Biochemist: The target is viral Endonuclease V: MTRVNTIDPTLLLDQHLTREYQEITRVSTLARPYTAKDRVPKAYTLGTGHVIFFYDKGEFLRKRCELLYAECIRRGFNVEYKEYRAHPNGMNKDWQPSMSDHLVNLQRLQEKLDMKPDWYRYLREDLNDPHHYENLPLLVRL

The starting nanobody, numbered sequentially along its chain, is: QVQLVESGGGLVQPGRSLRLSCAASGYSLSPLHIAWYRQAPGKQRELVASINAAGRPYYADSVKGRFTISRDNGKNTVYLQMNSLKPEDTAVYYCNVIGVNYWGQGTQVTVSS

Computed backbone of the complex, before any changes:
Amino acid sequence: MTRVNTIDPTLLLDQHLTREYQEITRVSTLARPYTAKDRVPKAYTLGTGHVIFFYDKGEFLRKRCELLYAECIRRGFNVEYKEYRAHPNGMNKDWQPSMSDHLVNLQRLQEKLDMKPDWYRYLREDLNDPHHYENLPLLVRL
Amino acid sequence: QVQLVESGGGLVQPGRSLRLSCAASGYSLSPLHIAWYRQAPGKQRELVASINAAGRPYYADSVKGRFTISRDNGKNTVYLQMNSLKPEDTAVYYCNVIGVNYWGQGTQVTVSS
């Protein structure tokens, strides 16, 4: 399932970063039959309506896709550049996530880490090495 | 309402001290990693100090030994004690949860003789 995060891509664990980058351009494809007359959900959620919420937010997604790509390259991941195609019919608003939207994402990221604490990596290194702890992304050390 | 609000800035002479406060309402800071950033005119916003949920601090090299970050979970507040202030410390100071692109108004700190 496609999930668009609000957290700075430089602080995402490797698996979250690469999955979001892989999936984010699907929103542009899914939005193509949508028109400006169609309603999108008013609220950002991680559940039902998550993808549809973004159908009129092409500019937000374009900027985020660029940031996700840049961070994947910085970490040395072998990913192809994907230009985020504009949504049709002028459905390319920007969006400023609220603090509540960010907190939902932080909570979910912590839940996933708690479920599989030994599986997640940052810069291909596991999270349990004391020599790496001070250099790990601050989100991971909640 | 969910907010994170900076206060405590002001105009001070070099060598003086200020204490900034970062107070949250509507949610708890205790499980979160909180940071102070600053932005001088014409410059990028930069990380100054951070403090994780366990109370472990981080400091940028430019402020080590002069600034102290602390948290009081009972008051849902993070503090930045700024000692030995220099003109180079002049900036708008922002607090935020690490990884979040949602910014308040900040608090102005001006260090001038």

Structural biologist: Every structure and effect here comes from a computed model of the interface, not from measurement.

Biochemist: What does the first step, Tyr102Gly in the binder's CDR3, do?

Structural biologist: Tyr102 rests against the target's Met99. Without it, the nanobody is predicted to bind far worse. The variant has no reliable placement, probably because glycine leaves nothing to cover that hydrophobic methionine.

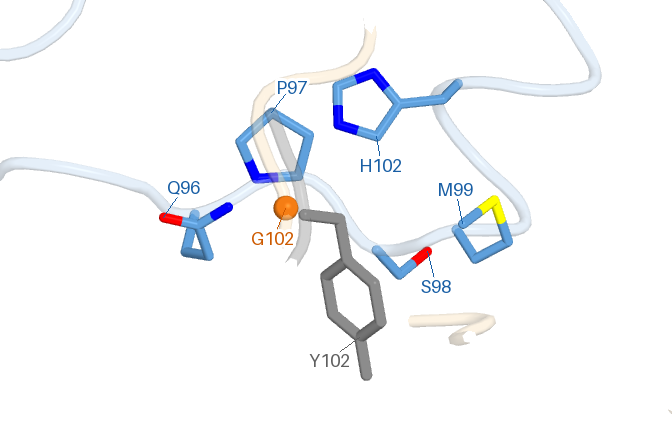
Tyr102Gly laid onto the earlier pose near target Ser98, Met99 and His102, with the old side chain gray, the new one orange and target residues blue. These views use one predicted model apiece and draw its polar contacts as dashes; a bond that most other predictions lack is treated as absent in the text.

Biochemist: What about Ile98Tyr, Gly99Trp and Val100Gln together?

Structural biologist: In CDR3, Ile98 contacts the target's Leu11 and Leu138, Gly99 makes a backbone-to-backbone hydrogen bond with its Asp8, and Val100 meets its Met99 and His102. The combination ranks worse, and its pose is uncertain. Added bulk may crowd the loop, but no single mutation can be blamed.

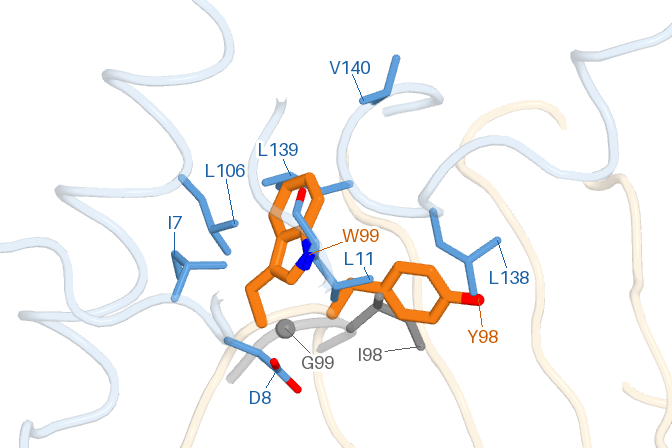
Gly99Trp and Ile98Tyr laid onto the earlier pose near target Asp8, Leu11 and Leu138.

Biochemist: And Asn52Val, in CDR2?

Structural biologist: Asn52 only grazes the target's Tyr133 and Arg141. The prediction is essentially unchanged. Valine finds no consistent partner, and the binder's Ile98 loses its contact with Leu138. The asparagine seems to contribute little in this design.

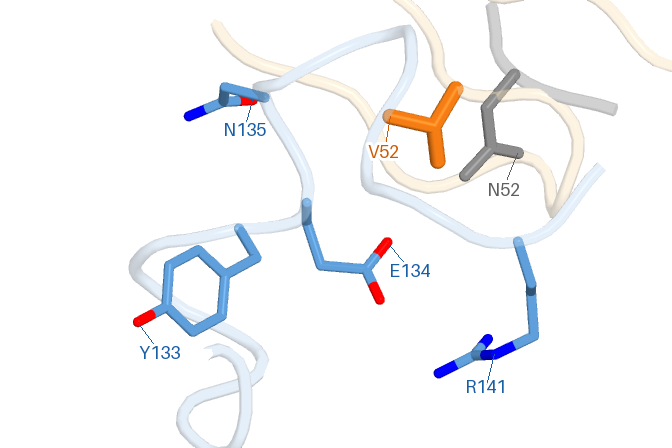
Asn52Val near target Tyr133 and Arg141.

Biochemist: How does Tyr27Pro fare in CDR1?

Structural biologist: Tyr27 lies against the target's Met99 and Leu103. Proline is predicted to impair binding. The model cannot place this variant with confidence; proline restricts the backbone and lacks an amide hydrogen, so it may distort the loop.

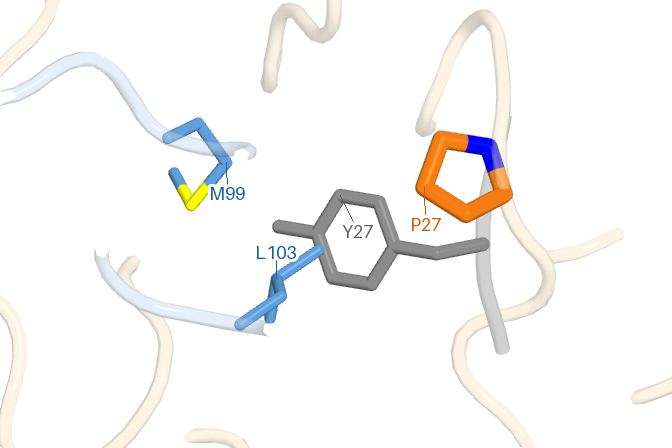
Tyr27Pro near target Met99 and Leu103.

Biochemist: What happens with Val97Arg in CDR3?

Structural biologist: Val97 brushes the target's Met99 and Leu106. The result is a large predicted loss, with no dependable pose. Even a lightly contacting position may have no room for a long, charged side chain when its neighbors are hydrophobic.

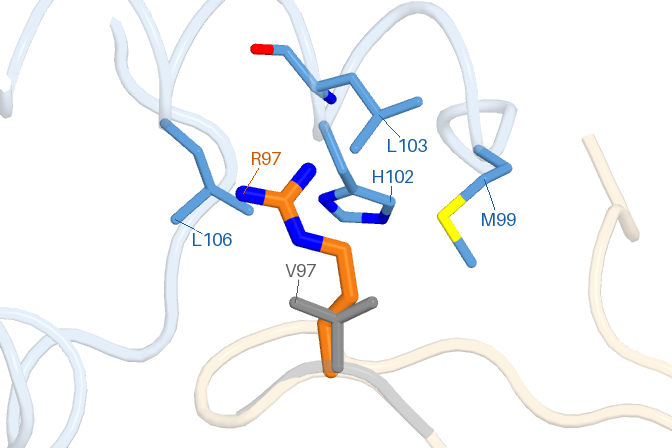
Val97Arg laid onto the earlier pose near target Met99, Leu103 and Leu106.

Biochemist: And Pro31Trp in CDR1?

Structural biologist: Pro31 makes only glancing contact with the target's Leu142. The tryptophan variant is predicted to bind better and becomes the running best. Its ring lies on the target's Leu106 and Gln107, plausibly covering helix surface that proline cannot reach. The framework residues Val2 and Leu4 gain contacts with Leu103 and Met99 respectively, while the binder's Tyr27 leaves Met99.

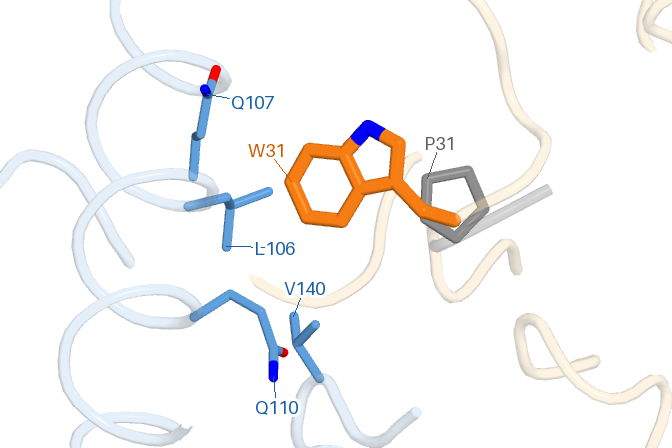
Pro31Trp near target Leu106, Gln107 and Gln110.

Biochemist: With Trp31 in place, what does Ala53Ser do?

Structural biologist: Ala53, in CDR2, has no consistent contact with the target. Serine ranks about the same and is not kept. It skims the target's Leu142, and the binder's Arg56 gains a salt bridge to Glu134, but neither seems to count for much.

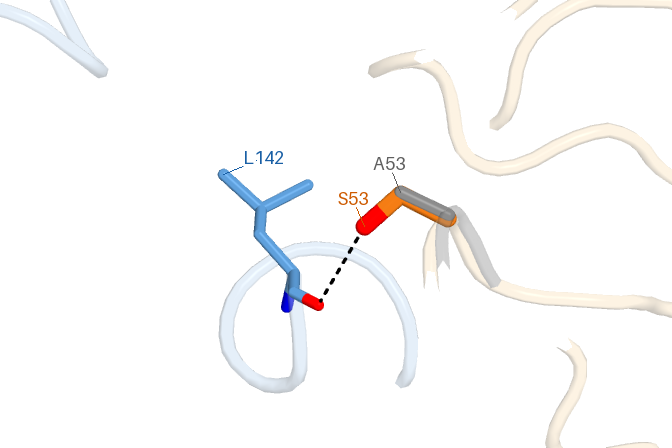
Ala53Ser near target Leu142.

Biochemist: What about Gly99Asn?

Structural biologist: The binder's Gly99 hydrogen bonds to the target's Asp8, backbone to backbone. Asparagine is predicted to impair binding severely, and no trustworthy pose emerges. The loop may need the close approach or backbone angles that glycine allows.

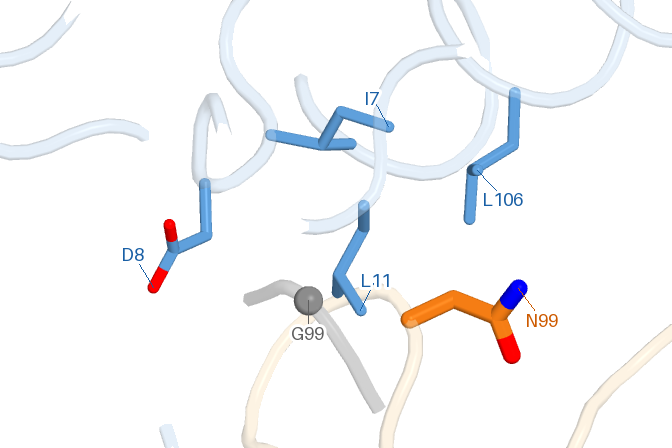
Gly99Asn near target Ile7, Asp8 and Leu11.

Biochemist: How does Tyr27Asn compare with the running best?

Structural biologist: Here the binder's Tyr27 contacts the target's Leu103. There is no appreciable predicted change, so tyrosine stays. Asparagine still reaches Leu103, and the salt bridge from the binder's Arg56 to Glu134 appears again. The ring looks dispensable in this design, which fits the idea that proline's trouble lies in the backbone.

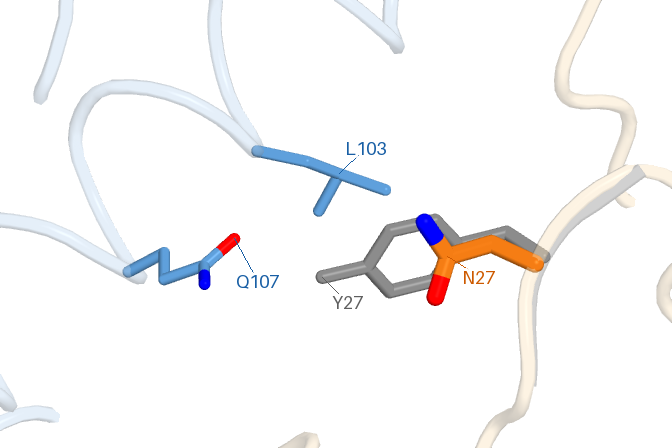
Tyr27Asn near target Leu103 and Gln107.

Biochemist: And Tyr102Trp?

Structural biologist: The binder's Tyr102 now sits against the target's Ser98 and Met99. Tryptophan ranks far worse. It keeps Met99 but loses Ser98, and the bond from the binder's Gly99 to Asp8 disappears, although Tyr58 in CDR2 gains contact with Leu138. The larger ring may push CDR3 out of position.

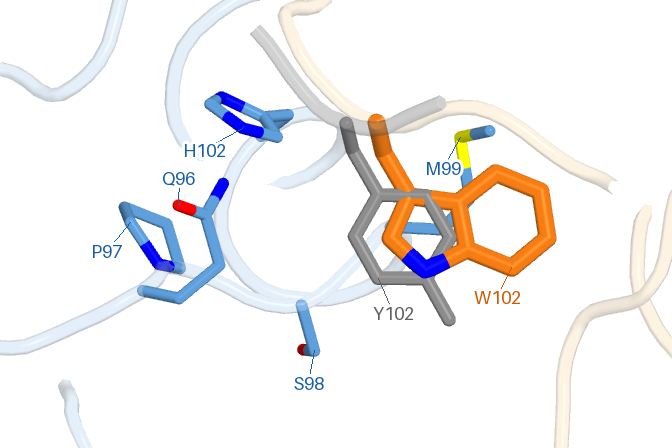
Tyr102Trp near target Ser98, Met99 and His102.

Biochemist: What does Gly99Arg do?

Structural biologist: This again replaces the binder's glycine that bonds to the backbone of Asp8. The predicted loss is large, and the placement is unreliable. With asparagine faring similarly, the likely problem is having a side chain here at all, rather than its charge.

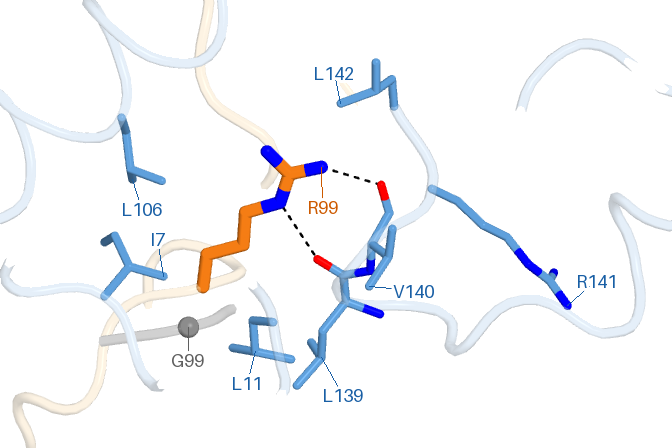
Gly99Arg near target Ile7, Leu11 and Leu106.

Biochemist: And Tyr102Ser?

Structural biologist: The mutation removes the ring lying on the target's Ser98 and Met99. This variant is predicted to bind worse. Serine hydrogen bonds to the target's Gln96, His102 and Pro97 backbone. The binder's Tyr27 regains Met99, but Val2 loses Leu103 and Leu4 loses Met99. Polar bonds apparently cannot replace a well-fitted ring: glycine and serine seem too small, and tryptophan too large.

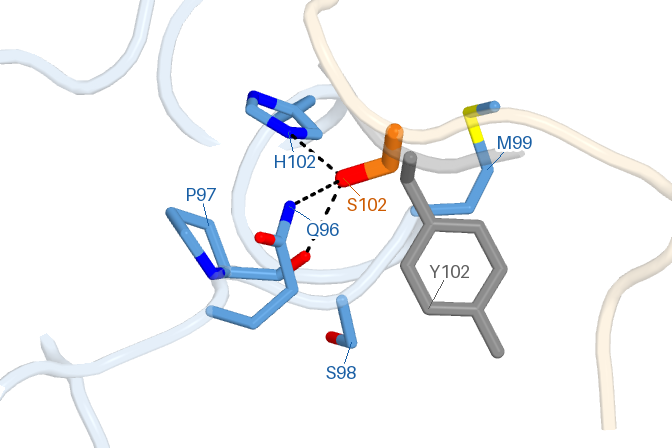
Tyr102Ser near target Gln96, Pro97 and His102.

Biochemist: What about its CDR3 neighbor, with Asn101Thr?

Structural biologist: Asn101 uses its backbone to hydrogen bond with the target's Gln96. Threonine brings a predicted loss. It bonds to the target's His102 instead, through both backbone and side chain. The binder's Tyr27 picks up Met99 and Tyr58 picks up Leu138, but Val2 leaves Leu103, Leu4 leaves Met99 and Tyr102 leaves Ser98. That rearrangement may cost more than the new bonds supply.

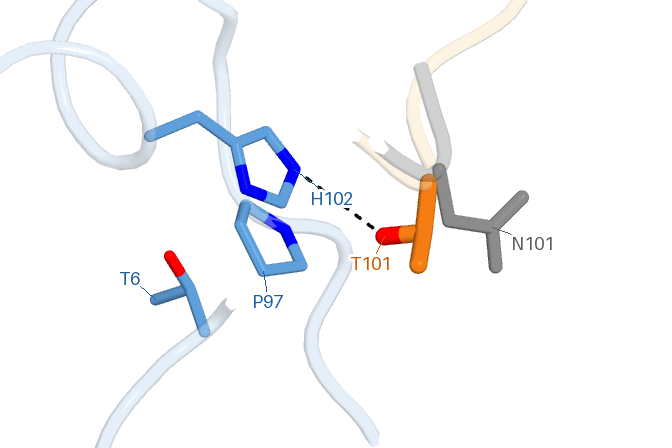
Asn101Thr near target Thr6, Pro97 and His102.

Biochemist: How does Trp31Tyr do?

Structural biologist: The binder's Trp31 covers the target's Leu106 and Gln107. Tyrosine ranks worse. Like the original proline, it merely grazes Leu142, suggesting that the size and shape of tryptophan's double ring matter more than being aromatic.

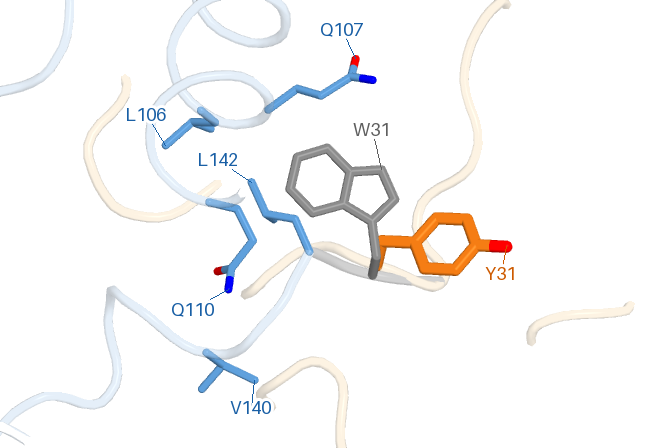
Trp31Tyr near target Leu106, Gln107 and Leu142.

Biochemist: What happens when Ala53Ser, Ala54Arg and Val100Ala come together?

Structural biologist: Neither CDR2 alanine has a consistent partner, while Val100 contacts the target's Met99 and His102. The set gives a predicted gain and becomes the running best. Arg54 lies against the target's Leu142, Ser53 brushes Gln110, and Ala100 lightly meets Leu103 and Leu106.

The binder's Tyr27 gains contact with Val104 and a hydrogen bond to the Leu103 backbone, and Val2 reaches Ser100. Meanwhile Trp31 leaves Leu106, and the bonds from Gly99 to Asp8 and from Asn101 to Gln96 disappear, so those are evidently not essential. The nanobody seems to settle differently. Ala53Ser alone makes no real difference, but the contributions within this set cannot be separated.

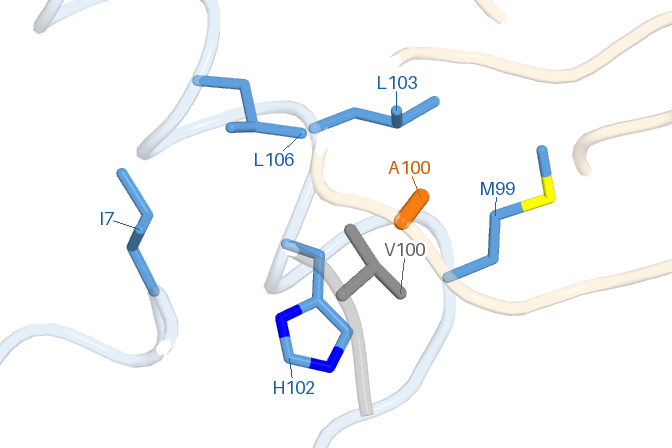
Val100Ala near target Met99, His102, Leu103 and Leu106.

Biochemist: On that new background, what does Leu32Ala do?

Structural biologist: Leu32, in CDR1, nestles against the target's Leu103, Leu106 and Gln107. Alanine is predicted to impair binding. It makes no lasting contact. The binder's Trp31 trades Gln110 for Leu103 and Leu106, Ala100 meets Met99, and Tyr27 loses its Val104 contact and Leu103 hydrogen bond. The neighbors seem to shift toward the gap without making up for it.

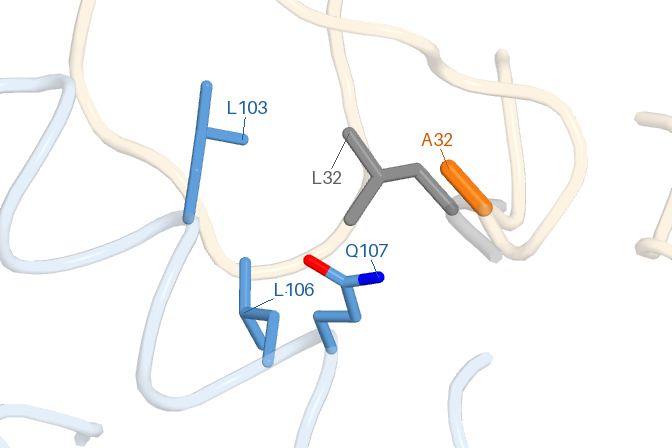
Leu32Ala near target Leu103, Leu106 and Gln107.

Biochemist: And His33Val, next to it?

Structural biologist: His33 rests on the target's Leu138 and hydrogen bonds to its backbone. Valine is predicted to improve binding and is carried forward. It contacts the target's Leu139, and the binder's Arg54 gains a hydrogen bond to the Arg141 backbone, while Val2 leaves Ser100. A compact hydrophobic side chain may suit these leucines well enough to outweigh the lost bond.

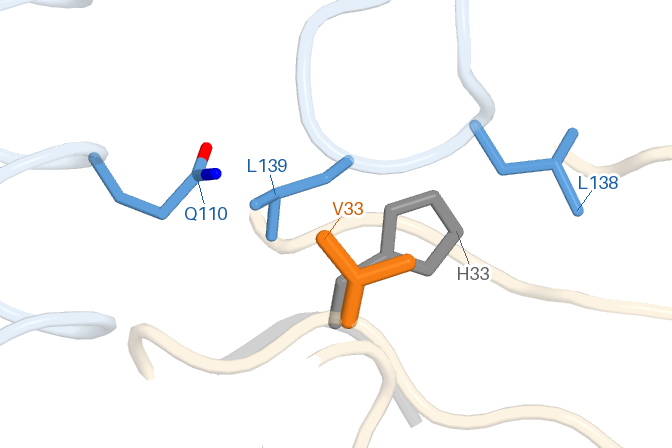
His33Val near target Leu138 and Leu139.

Biochemist: What about Leu32Ile?

Structural biologist: The binder's Leu32 still spans the target's Leu103, Leu106 and Gln107. With isoleucine, the design is predicted to bind far worse. Of those contacts only Leu103 remains. The binder's Trp31 also loses Gln110 and Asp114, and Arg54 loses its bond to Arg141. Isoleucine is just as large but branches closer to the backbone, so this site probably depends on leucine's shape and reach.

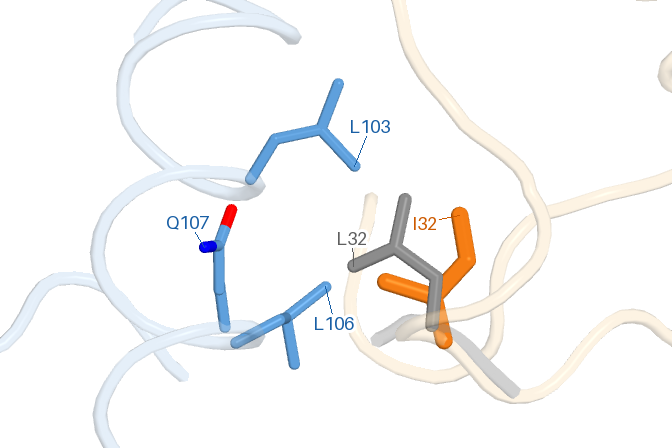
Leu32Ile near target Leu103, Leu106 and Gln107.

Biochemist: Which design is the best overall?

Structural biologist: The one carrying Pro31Trp, His33Val, Ala53Ser, Ala54Arg and Val100Ala. It ranks far better than the start, and its interface is predicted with confidence. Its sequence is: QVQLVESGGGLVQPGRSLRLSCAASGYSLSWLVIAWYRQAPGKQRELVASINSRGRPYYADSVKGRFTISRDNGKNTVYLQMNSLKPEDTAVYYCNVIGANYWGQGTQVTVSS

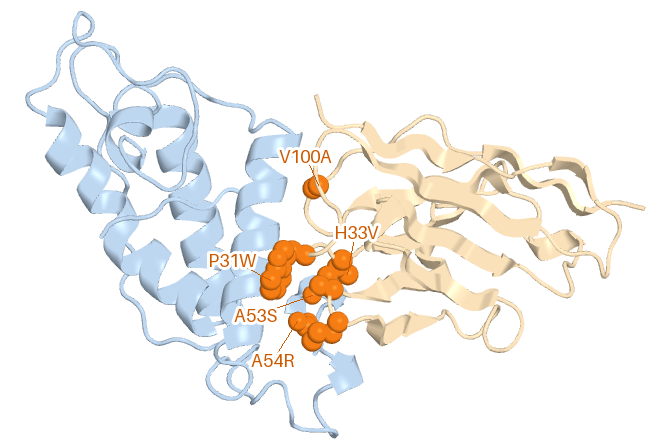
The whole final complex, with the target pale blue, the binder pale orange and side chains that differ from the start shown as orange spheres.

Biochemist: So what does this target want from a binder?

Structural biologist: The predictions favor close-fitting cover along the target's helix from Met99 to Asp114. That means tyrosine at binder position 102 for Ser98 and Met99, leucine at 32 for Leu103, Leu106 and Gln107, and tryptophan at 31, stretching from Gln107 to Asp114. The binder's Val2, Leu4 and Val97 add hydrophobic contacts. Its Tyr27 hydrogen bonds to Leu103 and Gln107, though asparagine is tolerated there in an earlier design.

The target's Leu138 and Leu139 form a second patch, where a small hydrophobic valine at binder position 33 is favored, alongside Leu47, Tyr58 and Ile98. CDR2 supplies polar contacts, with Asn52, Arg54 and Arg56 bonding to the backbone of the target's Arg141 or Leu142. Arg54 also bonds to Gln110 and Arg56 to Tyr133, but neither arginine is tested on its own.

On the binder, the predictions argue against proline at 27, arginine at 97, threonine at 101, replacing Gly99, and changing the size or shape of the favored residues at 31, 32 and 102. They also disfavor giving up well-fitted hydrophobic contacts for extra hydrogen bonds.